# Binder variants against a cyanobacterial calcium-binding protein

The target is a calcium-binding protein from Cyanophyceae.

Target sequence: MAIINGSVFGDVVTGTIGSDSIAAFGGNDYIYGSSGNDLIKGGSGVDTVDYSMLGQPITLGAGGFVGKGLAGADQIVSVNNVIGAIGQFNTIDASTGNSGIVSISVDLSINSLVVNDIPGIGTIGLGVQNFIDVIGTTQADFIAGDFQGNILNGNGGDDFLFGNSGNDLVIGGQGSDIVLGGSGSDTLIGGSGNDFLNGYGFTLGEFDVLEGGSGADVFTLGDANSPYYLDSGYATITDFNYLEGDKIQVTGSASNYGIAFQDLSGGLATDTLIFFGSDLIGVVQDTTNVIPAFDFIAA

Starting minibinder sequence: MTKKELKREYNMMKRTRLSFKKYHENELADIREKYKASGDIEGMEKDIDKANKEYADNEVKFMKLLDNYQMEIKEA

Structure prediction before any mutation:
Amino acid sequence: MAIINGSVFGDVVTGTIGSDSIAAFGGNDYIYGSSGNDLIKGGSGVDTVDYSMLGQPITLGAGGFVGKGLAGADQIVSVNNVIGAIGQFNTIDASTGNSGIVSISVDLSINSLVVNDIPGIGTIGLGVQNFIDVIGTTQADFIAGDFQGNILNGNGGDDFLFGNSGNDLVIGGQGSDIVLGGSGSDTLIGGSGNDFLNGYGFTLGEFDVLEGGSGADVFTLGDANSPYYLDSGYATITDFNYLEGDKIQVTGSASNYGIAFQDLSGGLATDTLIFFGSDLIGVVQDTTNVIPAFDFIAA
Amino acid sequence: MTKKELKREYNMMKRTRLSFKKYHENELADIREKYKASGDIEGMEKDIDKANKEYADNEVKFMKLLDNYQMEIKEA
């Protein structure tokens, strides 16, 4: 174990391969993360912990826990920026610690993590670079991805999730969630609760996969302006269940849509194909029990 | 992102917000139908209050994203 003290000025600090106790004190400090179980105190000023050269993924918790897999685990305190390992699937994982009390607001496109409702403190903001995946708290979270293929999981609570660009996996979890894919071909999973799923992001040839899960879910195939997927893409709805109150939101009247039955998805049963004119816009997997008069709702 | 791409994302988010508004209206109608036979006014009002609160919270989040797009478009 090494004990490393900075100064009242900006410092550049590198830990050892063993467990370290680092106090950077004042100034704007730059601390290179290392192997071992480290305690890292940034102190006053704008302080950065840089794991870019760690060589393996990290997991950043809402309370400053940093999991490094077999390289150990750190606790960071009074740090303003965390840089994940280059080329690794780094995760913001707020599912532990004060998950039942705090909520998060994450926007990976602007490198932002905000932790809300911290007992005794309130709100703390953190710069986060090189993170690709996010797991939320059990409270209502806001989670937005970036241009990469992100895995976003709301966990519990009534969450707002937005994949942004890229081919994303977006999971609502428990609670009544808003699950938005954005641009690219996305996989959306509502989970339990009454979820609102919109995979579409104006990408040509977009193929989205929508799984409502349990509860009364809404799958969007259009809005008030026009149907989605009018080019050559479509949404696949994997688990439509009218007995749970699931609905398909469409543009205009249900009577404007054509229905056909064919095994397009390769499953065990015939699918329901949904057409607007000649355009296939939706495939409801493994069921012919889709009745537009009852199952479609106007946007 | 280019200015054109940002405007596309802004318009898509705007359209999604309006679709969610319609979803909310349908949810309220479903709540009223659920309690129609029983006449449980207290239960109905509780469910409506919860749905309205969730809608208002989500409106704030939609507006945050739309405001961010407008700022990015202005600076692009």
């Amino acid at each position: 174990m090494a004990i490393i003290n900075g100064s009242v000025f900006g410092d550049v600090v590198t830990g050892t391969i063993g467990s370290d106790s680092i106090a950077a004190f004042g100034g704007n400090d730059y601390i290179y993360g290392s192997s071992g179980n480290d305690l890292i105190k940034g102190g006053s000023g704008v302080d950065t912990v840089d794991y870019s050269m760690l060589g393996q993924p990290i997991t950043l918790g809402a309370g400053g826990f940093v999991g490094k897999g077999l390289a150990g685990a750190d606790q960071i305190v009074s740090v303003n920026n965390v840089i994940g390992a280059i080329g690794q699937f780094n995760t913001i994982d707020a599912s532990t610690g004060n998950s039942g009390i705090v909520s998060i607001s994450v926007d990976l496109s602007i490198n932002s993590l905000v932790v809300n409702d911290i007992p005794g403190i309130g709100t703390i903001g953190l710069g986060v670079q090189n993170f690709i995946d996010v797991i939320g708290t059990t409270q209502a979270d806001f989670i937005a991805g970036d241009f990469q293929g992100n895995i976003l999981n709301g966990n519990g609570g009534d969450d707002f999730l937005f994949g942004n660009s890229g081919n994303d996996l977006v999971i609502g979890g428990q609670g009544s969630d808003i699950v938005l894919g954005g641009s690219g071909s996305d996989t959306l999973i509502g989970g339990s609760g009454n979820d609102f799923l919109n995979g579409y992001g104006f990408t040509l040839g977009e193929f989205d996969v929508l799984e409502g899960g349990s509860g009364a879910d809404v799958f969007t195939l259009g809005d008030a302006n026009s149907p989605y997927y009018l080019d050559s893409g479509y949404a696949t709805i994997t688990d439509f269940n009218y007995l749970e109150g699931d609905k398909i939101q469409v543009t205009g009247s249900a009577s404007n849509y054509g229905i056909a039955f064919q095994d397009l998805s390769g499953g065990l049963a015939t699918d329901t194909l949904i057409f607007f004119g000649s355009d296939l816009i939706g495939v409801v997997q493994d069921t012919t029990n889709v009745i537009p008069a009852f199952d479609f709702i106007a946007a | 992102m280019t200015k054109k791409e940002l405007k596309r994302e802004y318009n898509m988010m705007k359209r999604t917000r309006l679709s969610f508004k319609k979803y909310h209206e349908n949810e309220l109608a479903d709540i009223r139908e659920k309690y129609k036979a029983s006449g449980d006014i207290e239960g109905m009002e509780k469910d409506i209050d919860k749905a309205n609160k969730e809608y208002a919270d989500n409106e704030v989040k939609f507006m945050k994203l739309l405001d961010n797009y407008q700022m990015e478009i202005k600076e692009a």

All structures and binding effects described here are predicted by computation, and none is measured in a laboratory.

## Target D158 and the hydrophobic strands

Q: In the starting design, E54 on the binder's second helix lies close to target D158. Is mutating E to R at position 54 predicted to favour binding or disfavour it?

A: It strongly favours it, and this variant becomes the working design. R54 rests against target D158 and S176 and forms a salt bridge with D158. Elsewhere, binder Y23 gains a hydrogen bond to the backbone of target N194, and binder N58 meets target F160. The likely reason for the gain is that attraction replaces repulsion between negative charges.

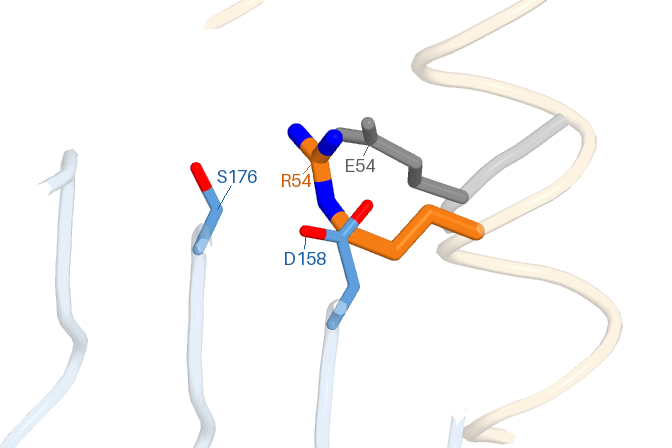
E to R at position 54, with the old side chain in gray, the new one in orange, and target D158 and S176 in blue. Each close-up shows one of several predicted models, with close polar atoms joined by dashes; a bond that most other predictions lack is treated as absent in the text.

Q: On the binder's first helix, F20 lies against target I178 and F196. Relative to the working design, is the variant with F to Y at position 20 modelled as a tighter or a looser binder?

A: Tighter, and the mutation is kept. Y20 touches the same residues, while binder E9 loses its hydrogen bond to target S183. Tyrosine adds a hydroxyl to the ring, but the contacts do not explain why that helps.

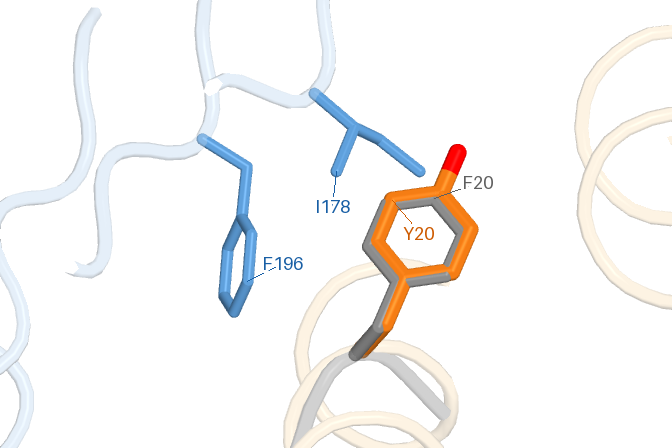
F to Y at position 20, beside target I178 and F196.

Q: Binder R54 pairs with target D158 and touches S176. A quick check on R to G at position 54: predicted gain, loss, or wash?

A: A large loss, so R54 stays. Glycine makes no lasting contact with the target, and binder F62 leaves target I178, although binder E9 regains its bond to target S183. Merely avoiding a negative charge here appears insufficient, and glycine may also weaken the helix.

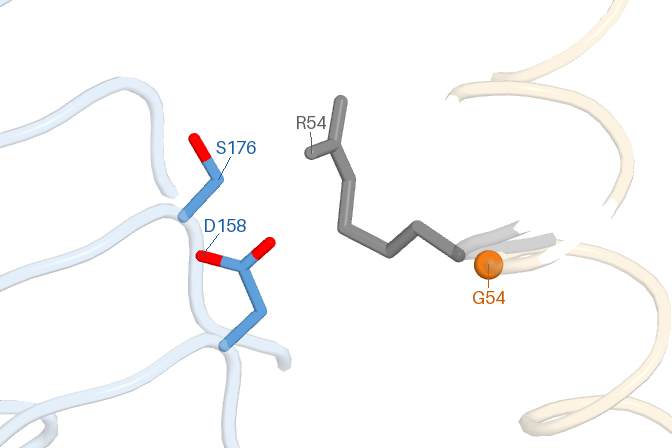
R to G at position 54, with target D158 and S176.

Q: L65, on the binder's second helix, sits against target F142, F160 and F162. Should L to V at position 65 be expected to favour binding or disfavour it?

A: Neither, it seems, and L65 is retained. Valine reaches the same phenylalanines, though binder N58 loses touch with target F160. A smaller aliphatic side chain apparently covers this hydrophobic patch well enough.

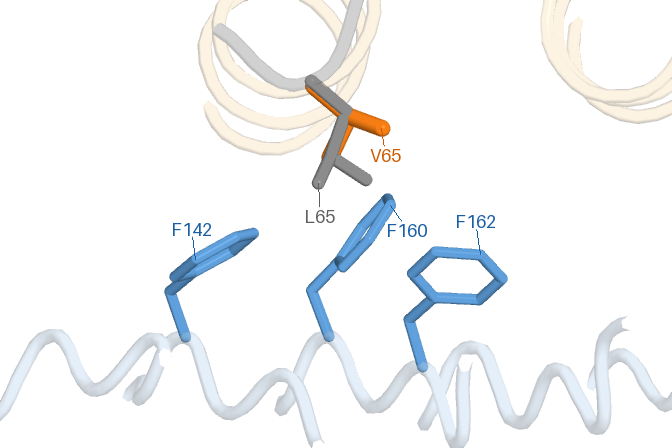
L to V at position 65, with target F142, F160 and F162.

Q: R to Q at position 54 puts a neutral amide in place of the arginine that contacts target D158 and S176. Is predicted binding tighter or looser than in the working design?

A: Far looser, so arginine remains. Q54 still touches target D158 and hydrogen-bonds to the backbone of S176, but the salt bridge is gone. Glutamate, glycine and glutamine all fall well short of arginine, which suggests that positive charge is what matters.

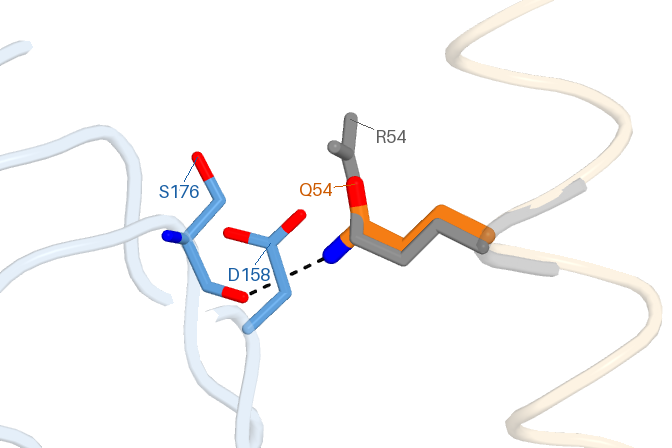
R to Q at position 54, near target D158 and S176.

## The target loops at F202 and I110

Q: Binder M12, in the first helix, contacts target F162 and F202, while N68, in the second, only grazes target D107 and I110. Taken together, are M to G at position 12 and N to V at position 68 a computed gain, loss, or wash?

A: A gain, and both mutations enter the working design. G12 just brushes target F202, V68 settles against target I110, and binder K64 gains a hydrogen bond to target S105. Less crowding at position 12 or a better hydrophobic match at 68 could be responsible, and this trial cannot separate them.

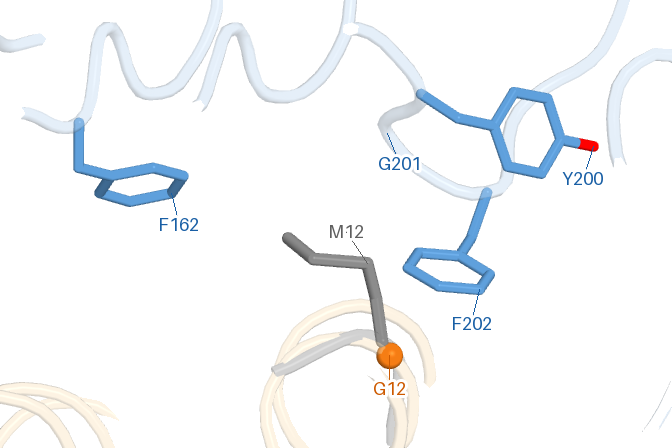
M to G at position 12, with target F162, Y200, G201 and F202.

Q: Binder G12 has only glancing contact with target F202. Does G to W at position 12 favour or disfavour modelled binding?

A: It disfavours it, and G12 stays. Tryptophan spreads over target F162, G182, Y200, G201 and F202 and hydrogen-bonds to the Y200 backbone, while binder K64 loses its bond to target S105. Fitting in the large ring may shift the binder at a cost that outweighs the added contacts.

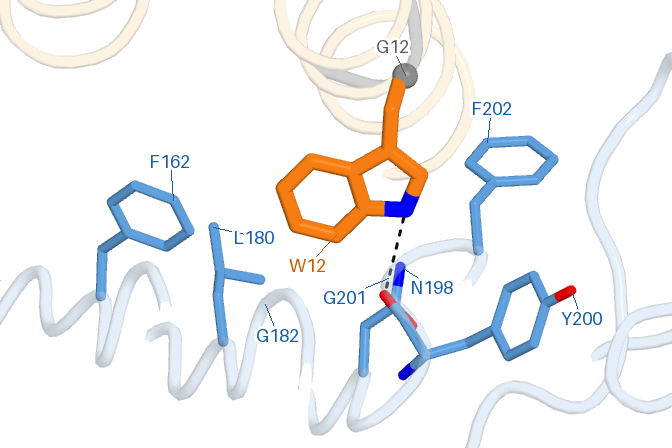
G to W at position 12, with target residues including F162, G182, Y200 and F202.

## The aromatic patches and the periphery

Q: L to Y at position 65 replaces the leucine lying against target F142, F160 and F162. Is this variant expected to bind more tightly or more loosely than the working design?

A: Much more loosely, so L65 is kept. Y65 touches target F142, A144 and F162 and hydrogen-bonds to N164, but no longer meets F160. Binder N58 also leaves target F160, and the bonds from the binder's S19 backbone to target Q249 and from binder K64 to target S105 disappear. Since leucine and valine both fit, tyrosine is probably too bulky.

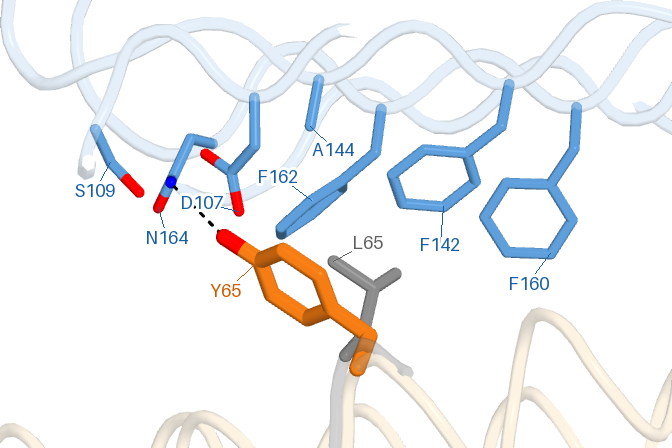
L to Y at position 65, with target residues including F142, A144, F160, F162 and N164.

Q: Binder S19, in the first helix, hydrogen-bonds to target Q249 through both side chain and backbone, and L65 covers the target's phenylalanine patch. Do S to G at position 19 and L to V at position 65 add up to a predicted gain, loss, or wash?

A: A wash, and neither is carried forward. G19 keeps the backbone bond, and V65 keeps target F142, F160 and F162. Valine alone makes little difference in the earlier trial, so the serine hydroxyl looks dispensable too.

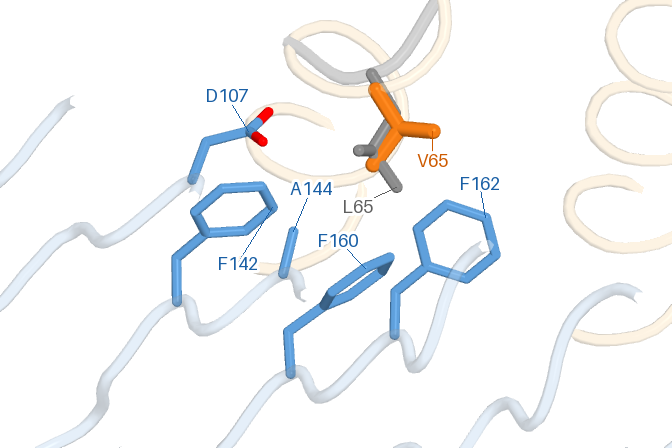
L to V at position 65, with target D107, F142, A144, F160 and F162.

Q: G43, in the binder's second helix, has no persistent partner on the target. Is G to K at position 43 computed to favour binding or disfavour it?

A: Apparently neither, and the working design is unchanged. Lysine finds no partner either, presumably because this position lies away from the interface.

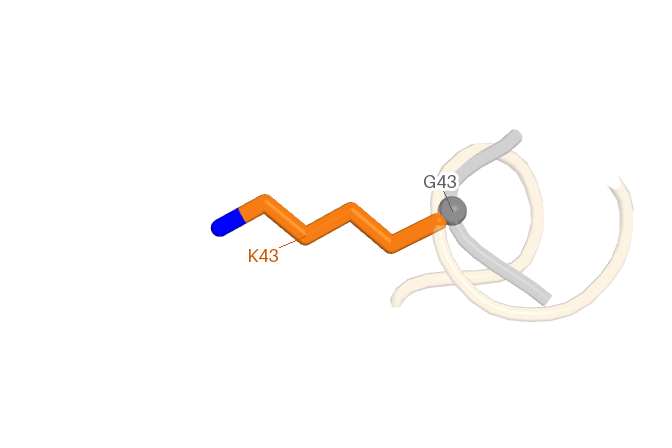
G to K at position 43, with no target residue near enough to draw.

Q: Binder Y20 contacts target I178 and F196, and V68 contacts target I110. With Y to F at position 20 and V to M at position 68, is predicted binding tighter or looser than in the working design?

A: Looser, so both mutations are dropped. F20 keeps the same partners, but M68 leaves target I110 and only skims D107, and binder K64 loses its bond to target S105. The earlier single mutation at position 20 suggests that removing the hydroxyl contributes, while methionine's share is uncertain.

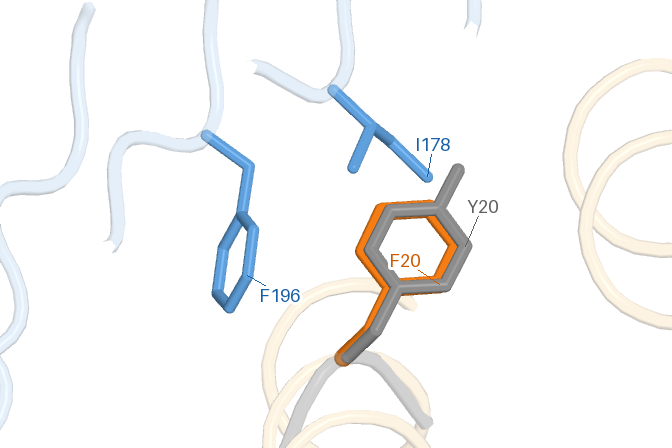
Y to F at position 20, beside target I178 and F196.

## The first helix and the target loops alongside it

Q: Binder K22 leans on A299, at the end of the target chain. A quick check on K to V at position 22: modelled gain, loss, or wash?

A: A wash, and K22 remains. Valine also touches target A299, although the backbone of binder S19 loses its bond to target Q249. The contact at position 22 does not seem to depend on charge.

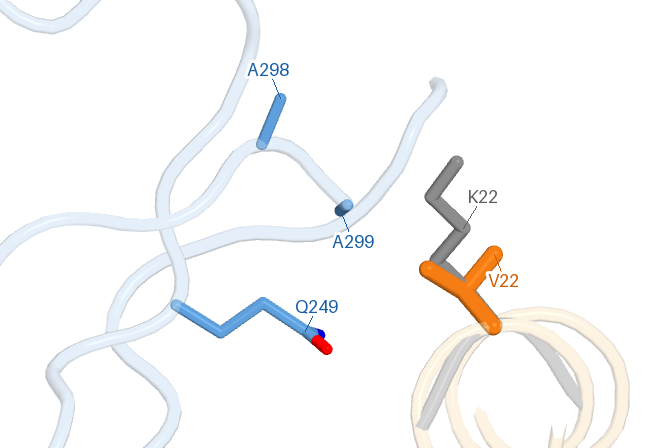
K to V at position 22, with target Q249, A298 and A299.

Q: G to V at position 12 adds a branched side chain where the binder lightly brushes target F202. Does the prediction have it favouring or disfavouring binding?

A: Disfavouring it, so glycine stays. V12 presses against target G201 and F202, binder R8 reaches target S183 and G201, and binder E9 meets target N164. On the other helix, binder K64 and V68 lose target S105 and I110, respectively. As with tryptophan, added bulk may buy local contact at the expense of the fit elsewhere.

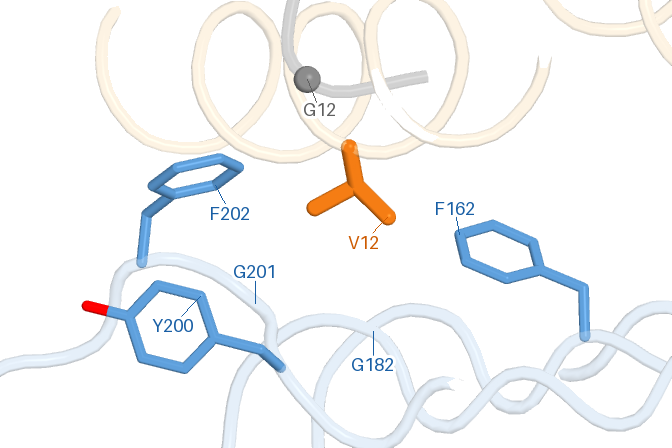
G to V at position 12, with target F162, G182, Y200, G201 and F202.

Q: Binder T16 touches target L180 and hydrogen-bonds to N198. Compared with the working design, is T to Q at position 16 expected to give a tighter or a looser binder?

A: A looser one, and T16 is retained. Glutamine trades those partners for target F202 and a hydrogen bond to the Y200 backbone. Target L180 loses binder M13 and gains binder F62, and the backbone bond from binder S19 to target Q249 breaks. The longer side chain probably overshoots a site that suits threonine's methyl and hydroxyl.

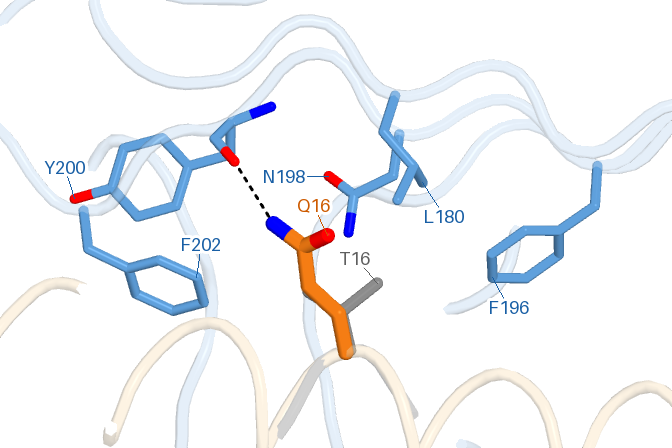
T to Q at position 16, with target L180, F196, N198, Y200 and F202.

Q: Binder R15 lies along target F202, D223 and N225, with a salt bridge to D223 and a hydrogen bond to S226. Binder Y23 contacts target F196 and V218 and bonds to the N194 backbone. Are R to K at position 15 and Y to E at position 23 together a predicted gain, loss, or wash?

A: A large loss, and neither is adopted. The variant cannot be placed reliably on the target, so its contacts are unknown. Lysine lacks arginine's broad hydrogen-bonding group, and glutamate would put a charge against a hydrophobic surface. Either or both could be to blame.

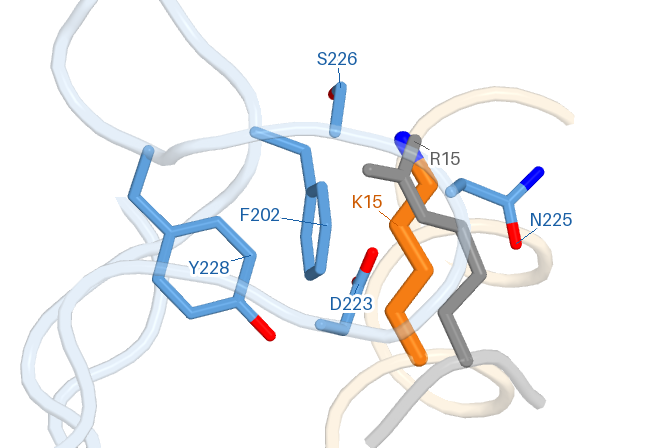
R to K at position 15, with the variant laid onto the working design's pose beside target F202, D223, N225, S226 and Y228.

## The whole interface

The best design in the series carries M to G at position 12, F to Y at 20, E to R at 54 and N to V at 68. It is predicted to bind far better than the starting design, and its interface is modelled with confidence.

Final sequence: MTKKELKREYNGMKRTRLSYKKYHENELADIREKYKASGDIEGMEKDIDKANKRYADNEVKFMKLLDVYQMEIKEA

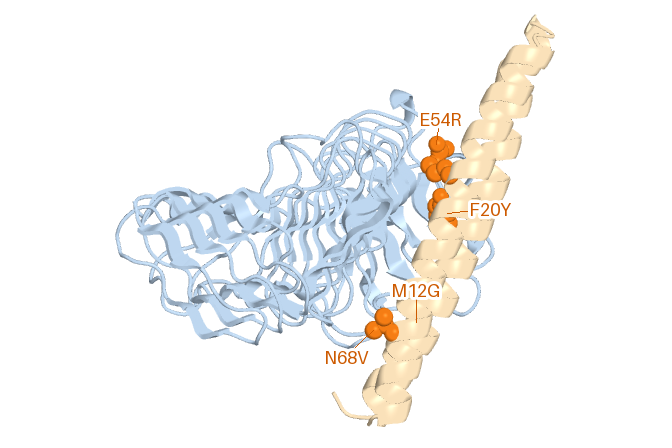
The final complex, with the target in pale blue, the binder in pale orange, and side chains that differ from the start as orange spheres.

On the binder's second helix, the predictions favour arginine at position 54, opposite target D158, and a modest aliphatic residue, leucine or valine, at 65 against target F142, F160 and F162. Binder N58, K61 and F62 help cover the same hydrophobic face, though they are not varied. Valine at 68 meets target I110, but its benefit is never isolated.

On the first helix, they favour glycine at 12, compact threonine at 16 against target L180 and N198, and tyrosine over phenylalanine at 20. Arginine at 15, paired with target D223, and tyrosine at 23, against target F196 and V218, are worth preserving, although they are tested only together. Binder positions 19, 22 and 43 tolerate the mutations tried.

The predictions argue against an acidic or neutral residue at 54, a bulky ring at 65, added bulk at 12 and a longer side chain at 16, even where these make new contacts with the target.